How can a small protein grip a loop-rich surface that mixes aromatic rings, charged side chains and glycines? Rings need covering, while charges and bare backbone need polar partners or water. A glycoside hydrolase from Streptomycetaceae poses this problem for a 93-residue minibinder.

Target sequence: MPVRITRALSALTLAAVGGTMLAPGAVPDAHAAPAAAGKALNVAASKRGAPYQWGAIGPHRFDCSGLTLYSYKRAGKKLPRTAQAQYNKTRRVGRSERRKGDLVFFHGRGGVYHVGIYAGKNKIWHSPKSGSWVKLDRIWTGSVSYGRVR

Starting binder: MTVEELAELMLEAAAEYAEKLGGEEGEKFLEGIERYAKKLVEERVDVSGVKTSEELYLAIAEQFNKHPPSKFGIEPPKAAEYLQLLVAIFEKQ

Computed backbone of the complex, before any changes:
Amino acid sequence: MPVRITRALSALTLAAVGGTMLAPGAVPDAHAAPAAAGKALNVAASKRGAPYQWGAIGPHRFDCSGLTLYSYKRAGKKLPRTAQAQYNKTRRVGRSERRKGDLVFFHGRGGVYHVGIYAGKNKIWHSPKSGSWVKLDRIWTGSVSYGRVR
Amino acid sequence: MTVEELAELMLEAAAEYAEKLGGEEGEKFLEGIERYAKKLVEERVDVSGVKTSEELYLAIAEQFNKHPPSKFGIEPPKAAEYLQLLVAIFEKQ
């Protein structure tokens, strides 16, 4: 009688384990990335209204990669200075696997020209251009890719 | 580096970017960068401290703040793309 209860619990545990072993890309970053990613996203949002400036990395003015660099630095992660370098350093993730805090890279003919932080619902926090400020915008093109900070 | 060396690098990157743009769009972009680089040489901009790609990025960013690319017929999105390419070419040296 008592042995049958123990076997039933073991069977349920085995079924759960089998479903999670097929995601090797999530294992190294899954536990660290959600915490840092969430913090970085909150930092970026806290800079709403900060003016755009070429070469700026905060705390009061930002260019596009300056905002991402600043936000992740305050989350304990180091990013390189330029959007292209951030693209090269981050792990590629597909559109269906994107999460809040992932970087969104905008591609043009000369390479990556813009970067923001994914905020869910197809939106980003970013510092867009001269004469603008840090704000929440819808992703406006399909020519994007997603990068996960390690 | 000297400002003349910077101007040569800028023109090299501009030629590559202009090929990617193609046609009149590429030619106009190259002409804009030619005028821009000439302005930097005329002003004798001090770039002697530039040794890394990050320092180059920041040196150009400073000039873009002082002399907006739009005044040279260079649209801001193209200026952003170009700057990334310029830095990449510099890193290969």

All structures and binding effects here are computed predictions, not measurements. Each variant makes one swap in the template, the best binder so far.

## Variant 1: P76E

Problem: After P76E, in helix 4, does the binder attach better?

Solution: Yes, it is predicted to attach better. Pro76 only grazes target Trp54, whereas glutamate rests against that ring and hydrogen-bonds to target Ser130. The binder's Ala80 and Glu81 also gain contacts. Longer reach and a polar tip probably help, and this variant becomes the template.

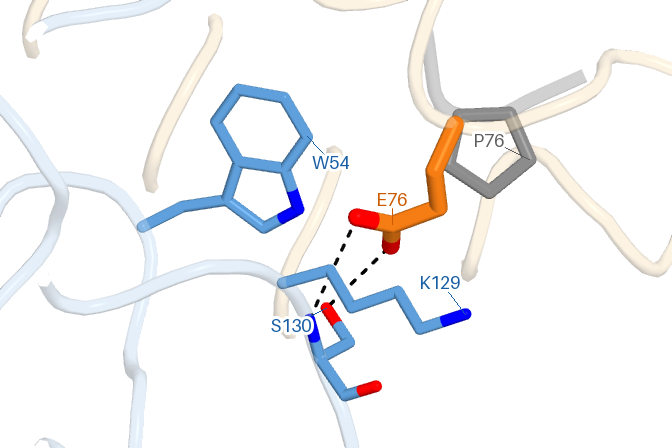
P76E beside target Trp54, Lys129 and Ser130, with the old side chain gray, the new one orange and target residues blue. The close-ups each come from a single predicted structure, whose polar contacts are dashed; the text follows the consensus of the predictions, so the two can differ.

## Variant 2: E54W

Problem: Does E54W, in helix 3, weaken the interaction?

Solution: Yes, the modelled interaction weakens. Tryptophan keeps glutamate's contact with target Arg81 and adds target Leu69, but the extra surface may not repay removing a negative charge near arginine. The template keeps Glu54.

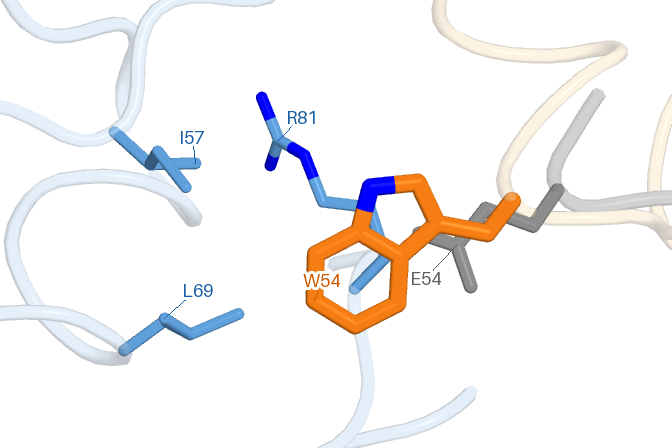
E54W with target Ile57, Leu69 and Arg81.

## Variant 3: P77R

Problem: Is P77R, in helix 4, beneficial, detrimental or neutral?

Solution: Beneficial, by prediction. Proline hardly reaches target Tyr113, while arginine lies against it, and binder Glu76 now meets target Lys129. These gains apparently outweigh contacts lost by the binder's Ala80 and Glu81. The swap is kept.

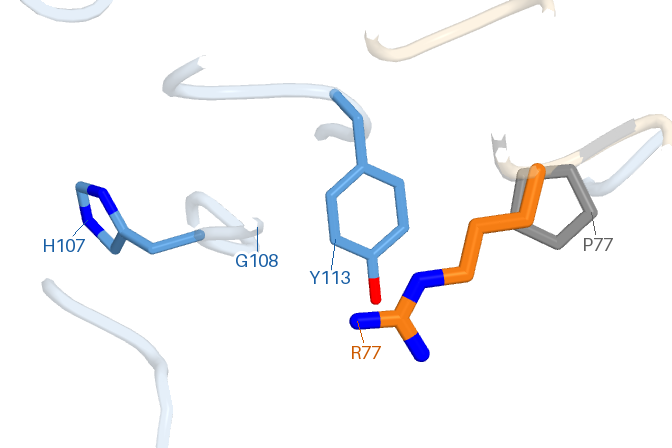
P77R with target His107, Gly108 and Tyr113.

## Variant 4: E81L

Problem: Any binding penalty from E81L, in helix 4?

Solution: Yes, a large predicted penalty. Glu81 touches target Gly108 and Tyr113 and hydrogen-bonds to the backbone of target Arg109. Leucine retains only the Tyr113 contact, and the binder shifts position, suggesting that the carboxylate anchors it to this loop. Glu81 stays.

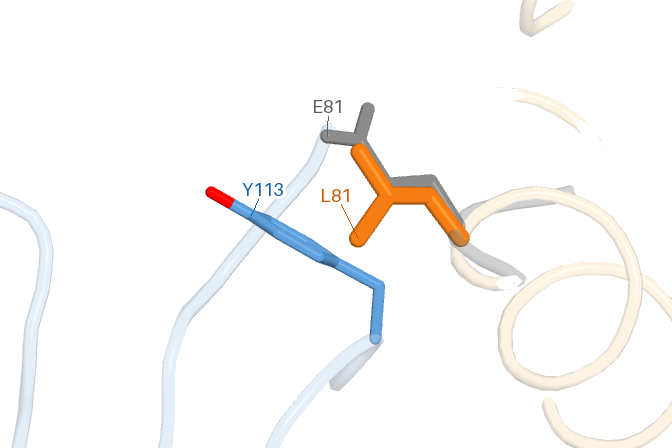
E81L with target Tyr113, the old binder superimposed on the new pose.

## Variant 5: A79L

Problem: Does A79L, in helix 4, improve attachment?

Solution: No, predicted attachment is far poorer. Leucine presses on target Trp54, which alanine merely brushes, but hydrogen bonds from the binder to target Arg109 and Gln84 disappear. Extra bulk may disturb how the binder sits, and the template keeps Ala79.

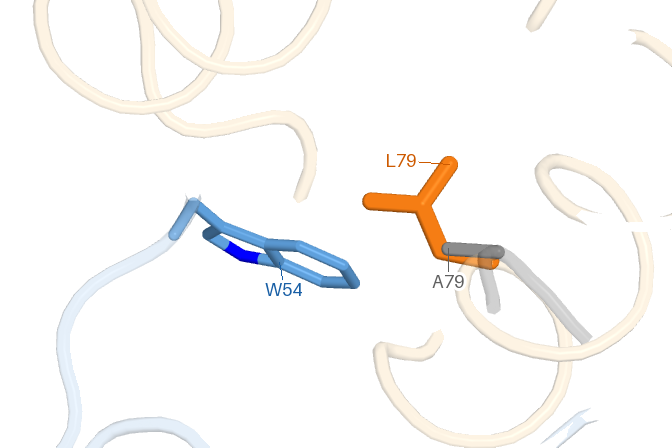
A79L with target Trp54.

## Variant 6: E76H

Problem: Does E76H loosen the binder's hold?

Solution: No, the computed hold tightens. Histidine preserves glutamate's contacts with target Trp54 and Lys129 and its hydrogen bonds to the side chain and backbone of target Ser130. It adds packing against target Tyr52 and Ser130, so a polar ring seems to suit these mixed neighbours. His76 joins the template.

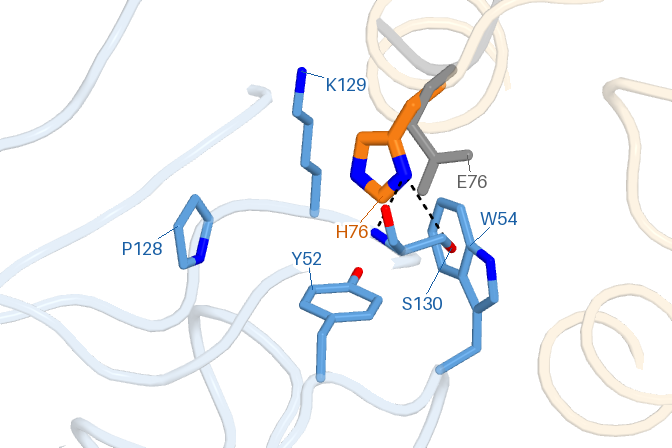
E76H with target Tyr52, Trp54, Pro128, Lys129 and Ser130.

## Variant 7: R77F

Problem: Which label fits R77F: beneficial, detrimental or neutral?

Solution: Beneficial, in the model. Arginine meets only target Tyr113, while phenylalanine also reaches target His114 and Trp140, plausibly because a flat, nonpolar ring fits among these aromatics. Binder His76 also gains a hydrogen bond to target Tyr52. Phe77 is carried forward.

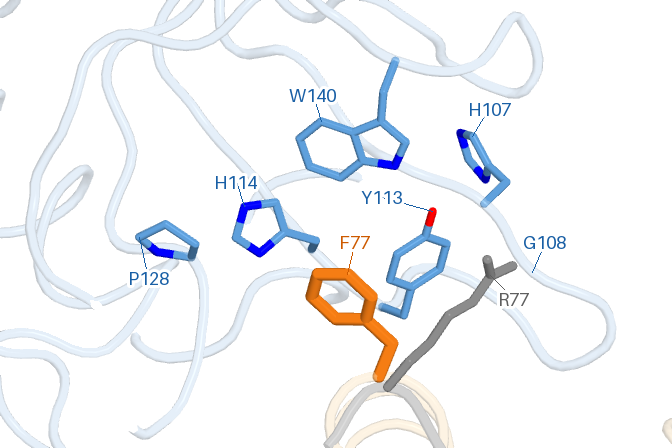
R77F with target His107, Gly108, Tyr113, His114, Pro128 and Trp140.

## Variant 8: A80K

Problem: Does A80K, in helix 4, carry a binding cost?

Solution: Yes, a heavy predicted cost. Lysine keeps alanine's contact with target Trp54, reaches target Tyr113, and hydrogen-bonds to the target's His114 and Pro128 backbone. However, the binder's His76 and Leu21 lose hydrogen bonds. Confining a long, charged side chain may cost more than its new contacts return. Ala80 stays.

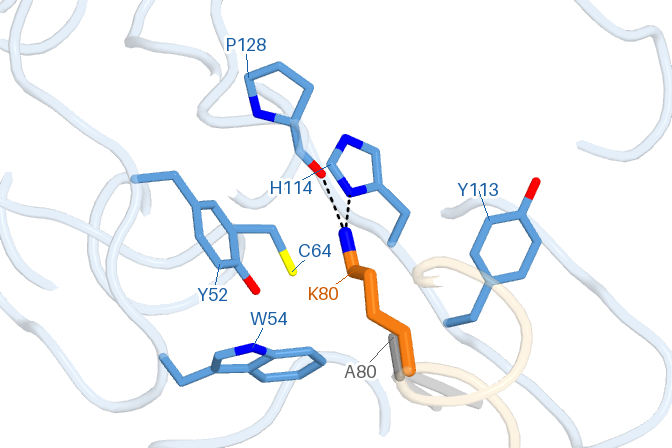
A80K with target Tyr52, Trp54, Cys64, Tyr113, His114 and Pro128.

## Variant 9: Q84V

Problem: With Q84V, in helix 4, does the binder attach more firmly?

Solution: No, it is expected to attach about as before. Binder Gln84 hydrogen-bonds to target Thr82 and the backbone of the target's own Gln84. Valine instead leans on target Gly110, Gly111 and Tyr113, apparently an even trade. The template is unchanged.

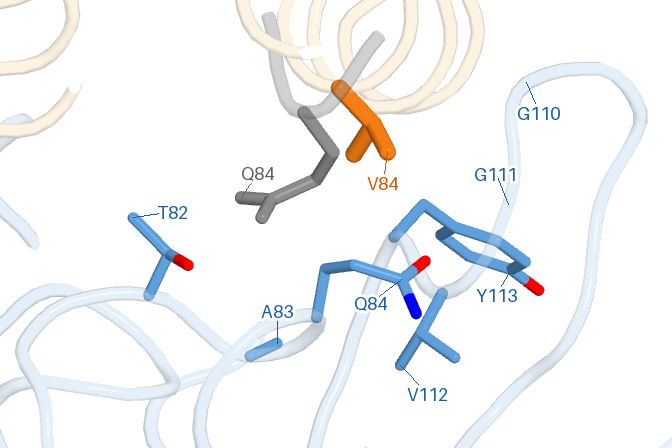
Q84V with target Thr82, Ala83, Gln84, Gly110, Gly111, Val112 and Tyr113.

## Variant 10: F77P

Problem: Is the interaction weaker after F77P?

Solution: Yes, it is predicted to weaken. Restoring proline gives up the contacts with target Tyr113, His114 and Trp140, and binder His76 loses its hydrogen bond to target Tyr52. This supports the value of covering the aromatic patch, and Phe77 remains.

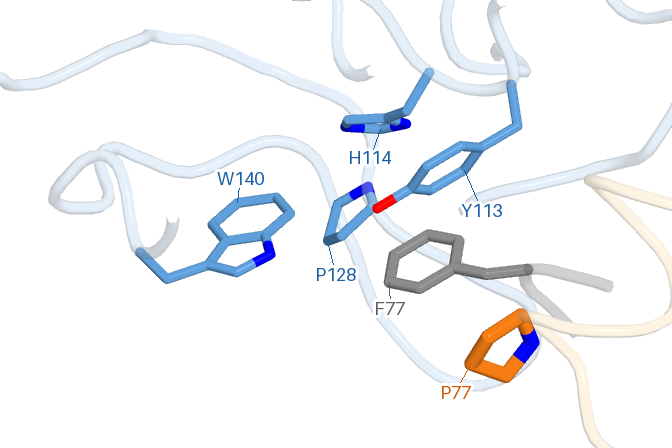
F77P with target Tyr113, His114, Pro128 and Trp140.

## Variant 11: E25L

Problem: Would you call E25L, in helix 2, beneficial, detrimental or neutral?

Solution: Neutral, as modelled. Glu25 forms a salt bridge with target Arg109, while leucine finds no lasting partner. The bridge may add little, as is common when water competes for charges. The template retains Glu25.

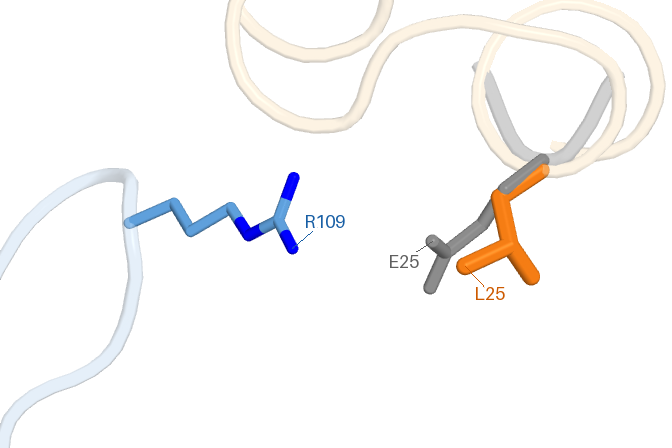
E25L with target Arg109.

## Variant 12: F64N

Problem: Is there a binding penalty for F64N, in helix 3?

Solution: Yes, a large one is predicted. Phe64 sits against target Trp54, but the smaller, polar asparagine makes no persistent contact. Losing nonpolar cover on that tryptophan is the likely cause. Phe64 stays.

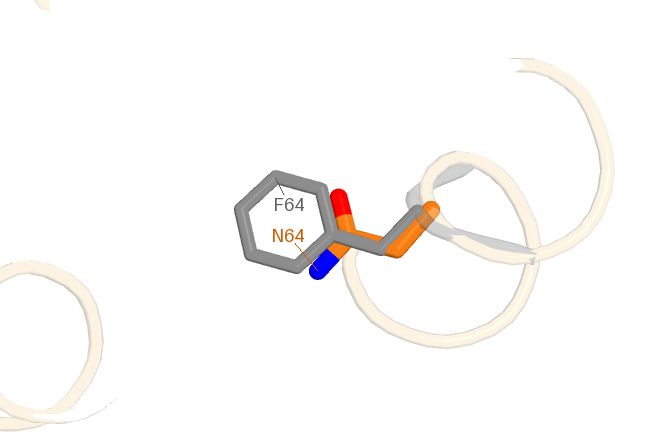
F64N, with the old binder superimposed on the new pose and no target residue near enough to draw.

## Variant 13: F77E

Problem: Does the binder attach better after F77E?

Solution: No, it attaches less well in the model. Glutamate still touches target Tyr113 but misses target His114 and Trp140, and binder His76 again loses its bond to target Tyr52. A carboxylate seems a poor substitute for the ring, and Phe77 is retained.

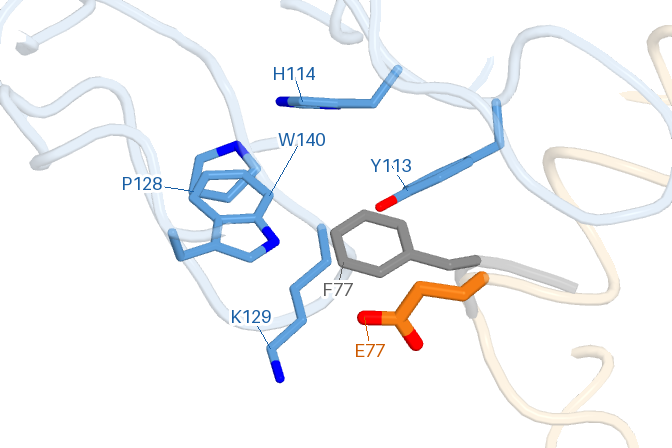
F77E with target Tyr113, His114, Pro128, Lys129 and Trp140.

## Variant 14: E54F

Problem: Does E54F weaken binding?

Solution: Yes, predicted binding weakens sharply. Phenylalanine still meets target Arg81, but the binder loses contacts with target Gly55 and Gln84. Both aromatics tried here fall short, suggesting that glutamate's charge or slimmer shape matters. Glu54 stays.

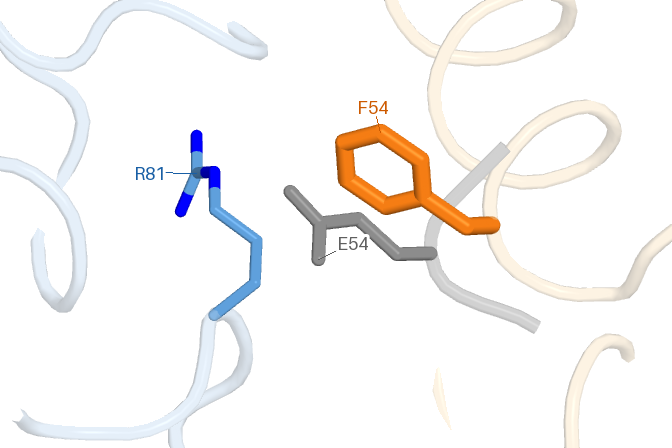
E54F with target Arg81.

## Variant 15: L21T

Problem: How would you label L21T, in helix 1: beneficial, detrimental or neutral?

Solution: Detrimental, by prediction. The backbone of Leu21 hydrogen-bonds to target Arg109, which threonine only skims, and the binder's Tyr17 and Lys20 lose their contacts with that loop. Threonine is less suited to helices and may alter the local backbone. Leu21 stays.

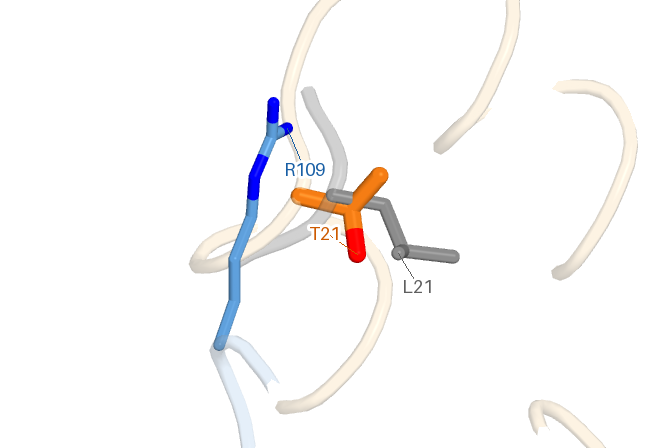
L21T with target Arg109.

## What the target asks for

The best design is variant 7, which carries P76H+P77F relative to the start. It is predicted to bind far better than the starting binder, with a confidently modelled interface.

Its sequence: MTVEELAELMLEAAAEYAEKLGGEEGEKFLEGIERYAKKLVEERVDVSGVKTSEELYLAIAEQFNKHPPSKFGIEHFKAAEYLQLLVAIFEKQ

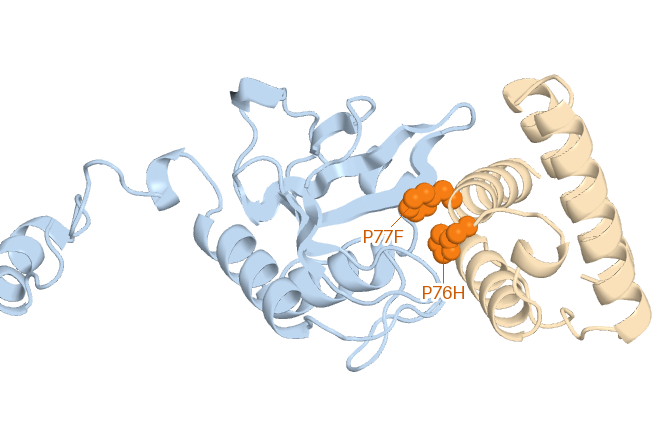
The whole final complex, with the target pale blue, the binder pale orange and the changed side chains, His76 and Phe77, as orange spheres.

The predictions favor covering the target's aromatic residues. Binder Phe64 should rest on target Trp54, alongside the binder's Ala61, Asn65, Ala79, Ala80 and Leu83. Binder position 76 does best with a polar ring that hydrogen-bonds to target Tyr52 and Ser130, and position 77 with a nonpolar ring against target Tyr113, His114 and Trp140.

Around this core, they favor glutamate at binder position 81 for the backbone of the target's glycine-rich loop, glutamate at 54 beside target Arg81, and leucine over threonine at 21. Binder positions 25 and 84 tolerate the nonpolar swaps tried.

They argue against bulk at binder positions 79 and 80, aromatics at 54, proline at 76 or 77, and removing the rings at 64 and 77 or the carboxylate at 81, even when a replacement touches more of the target.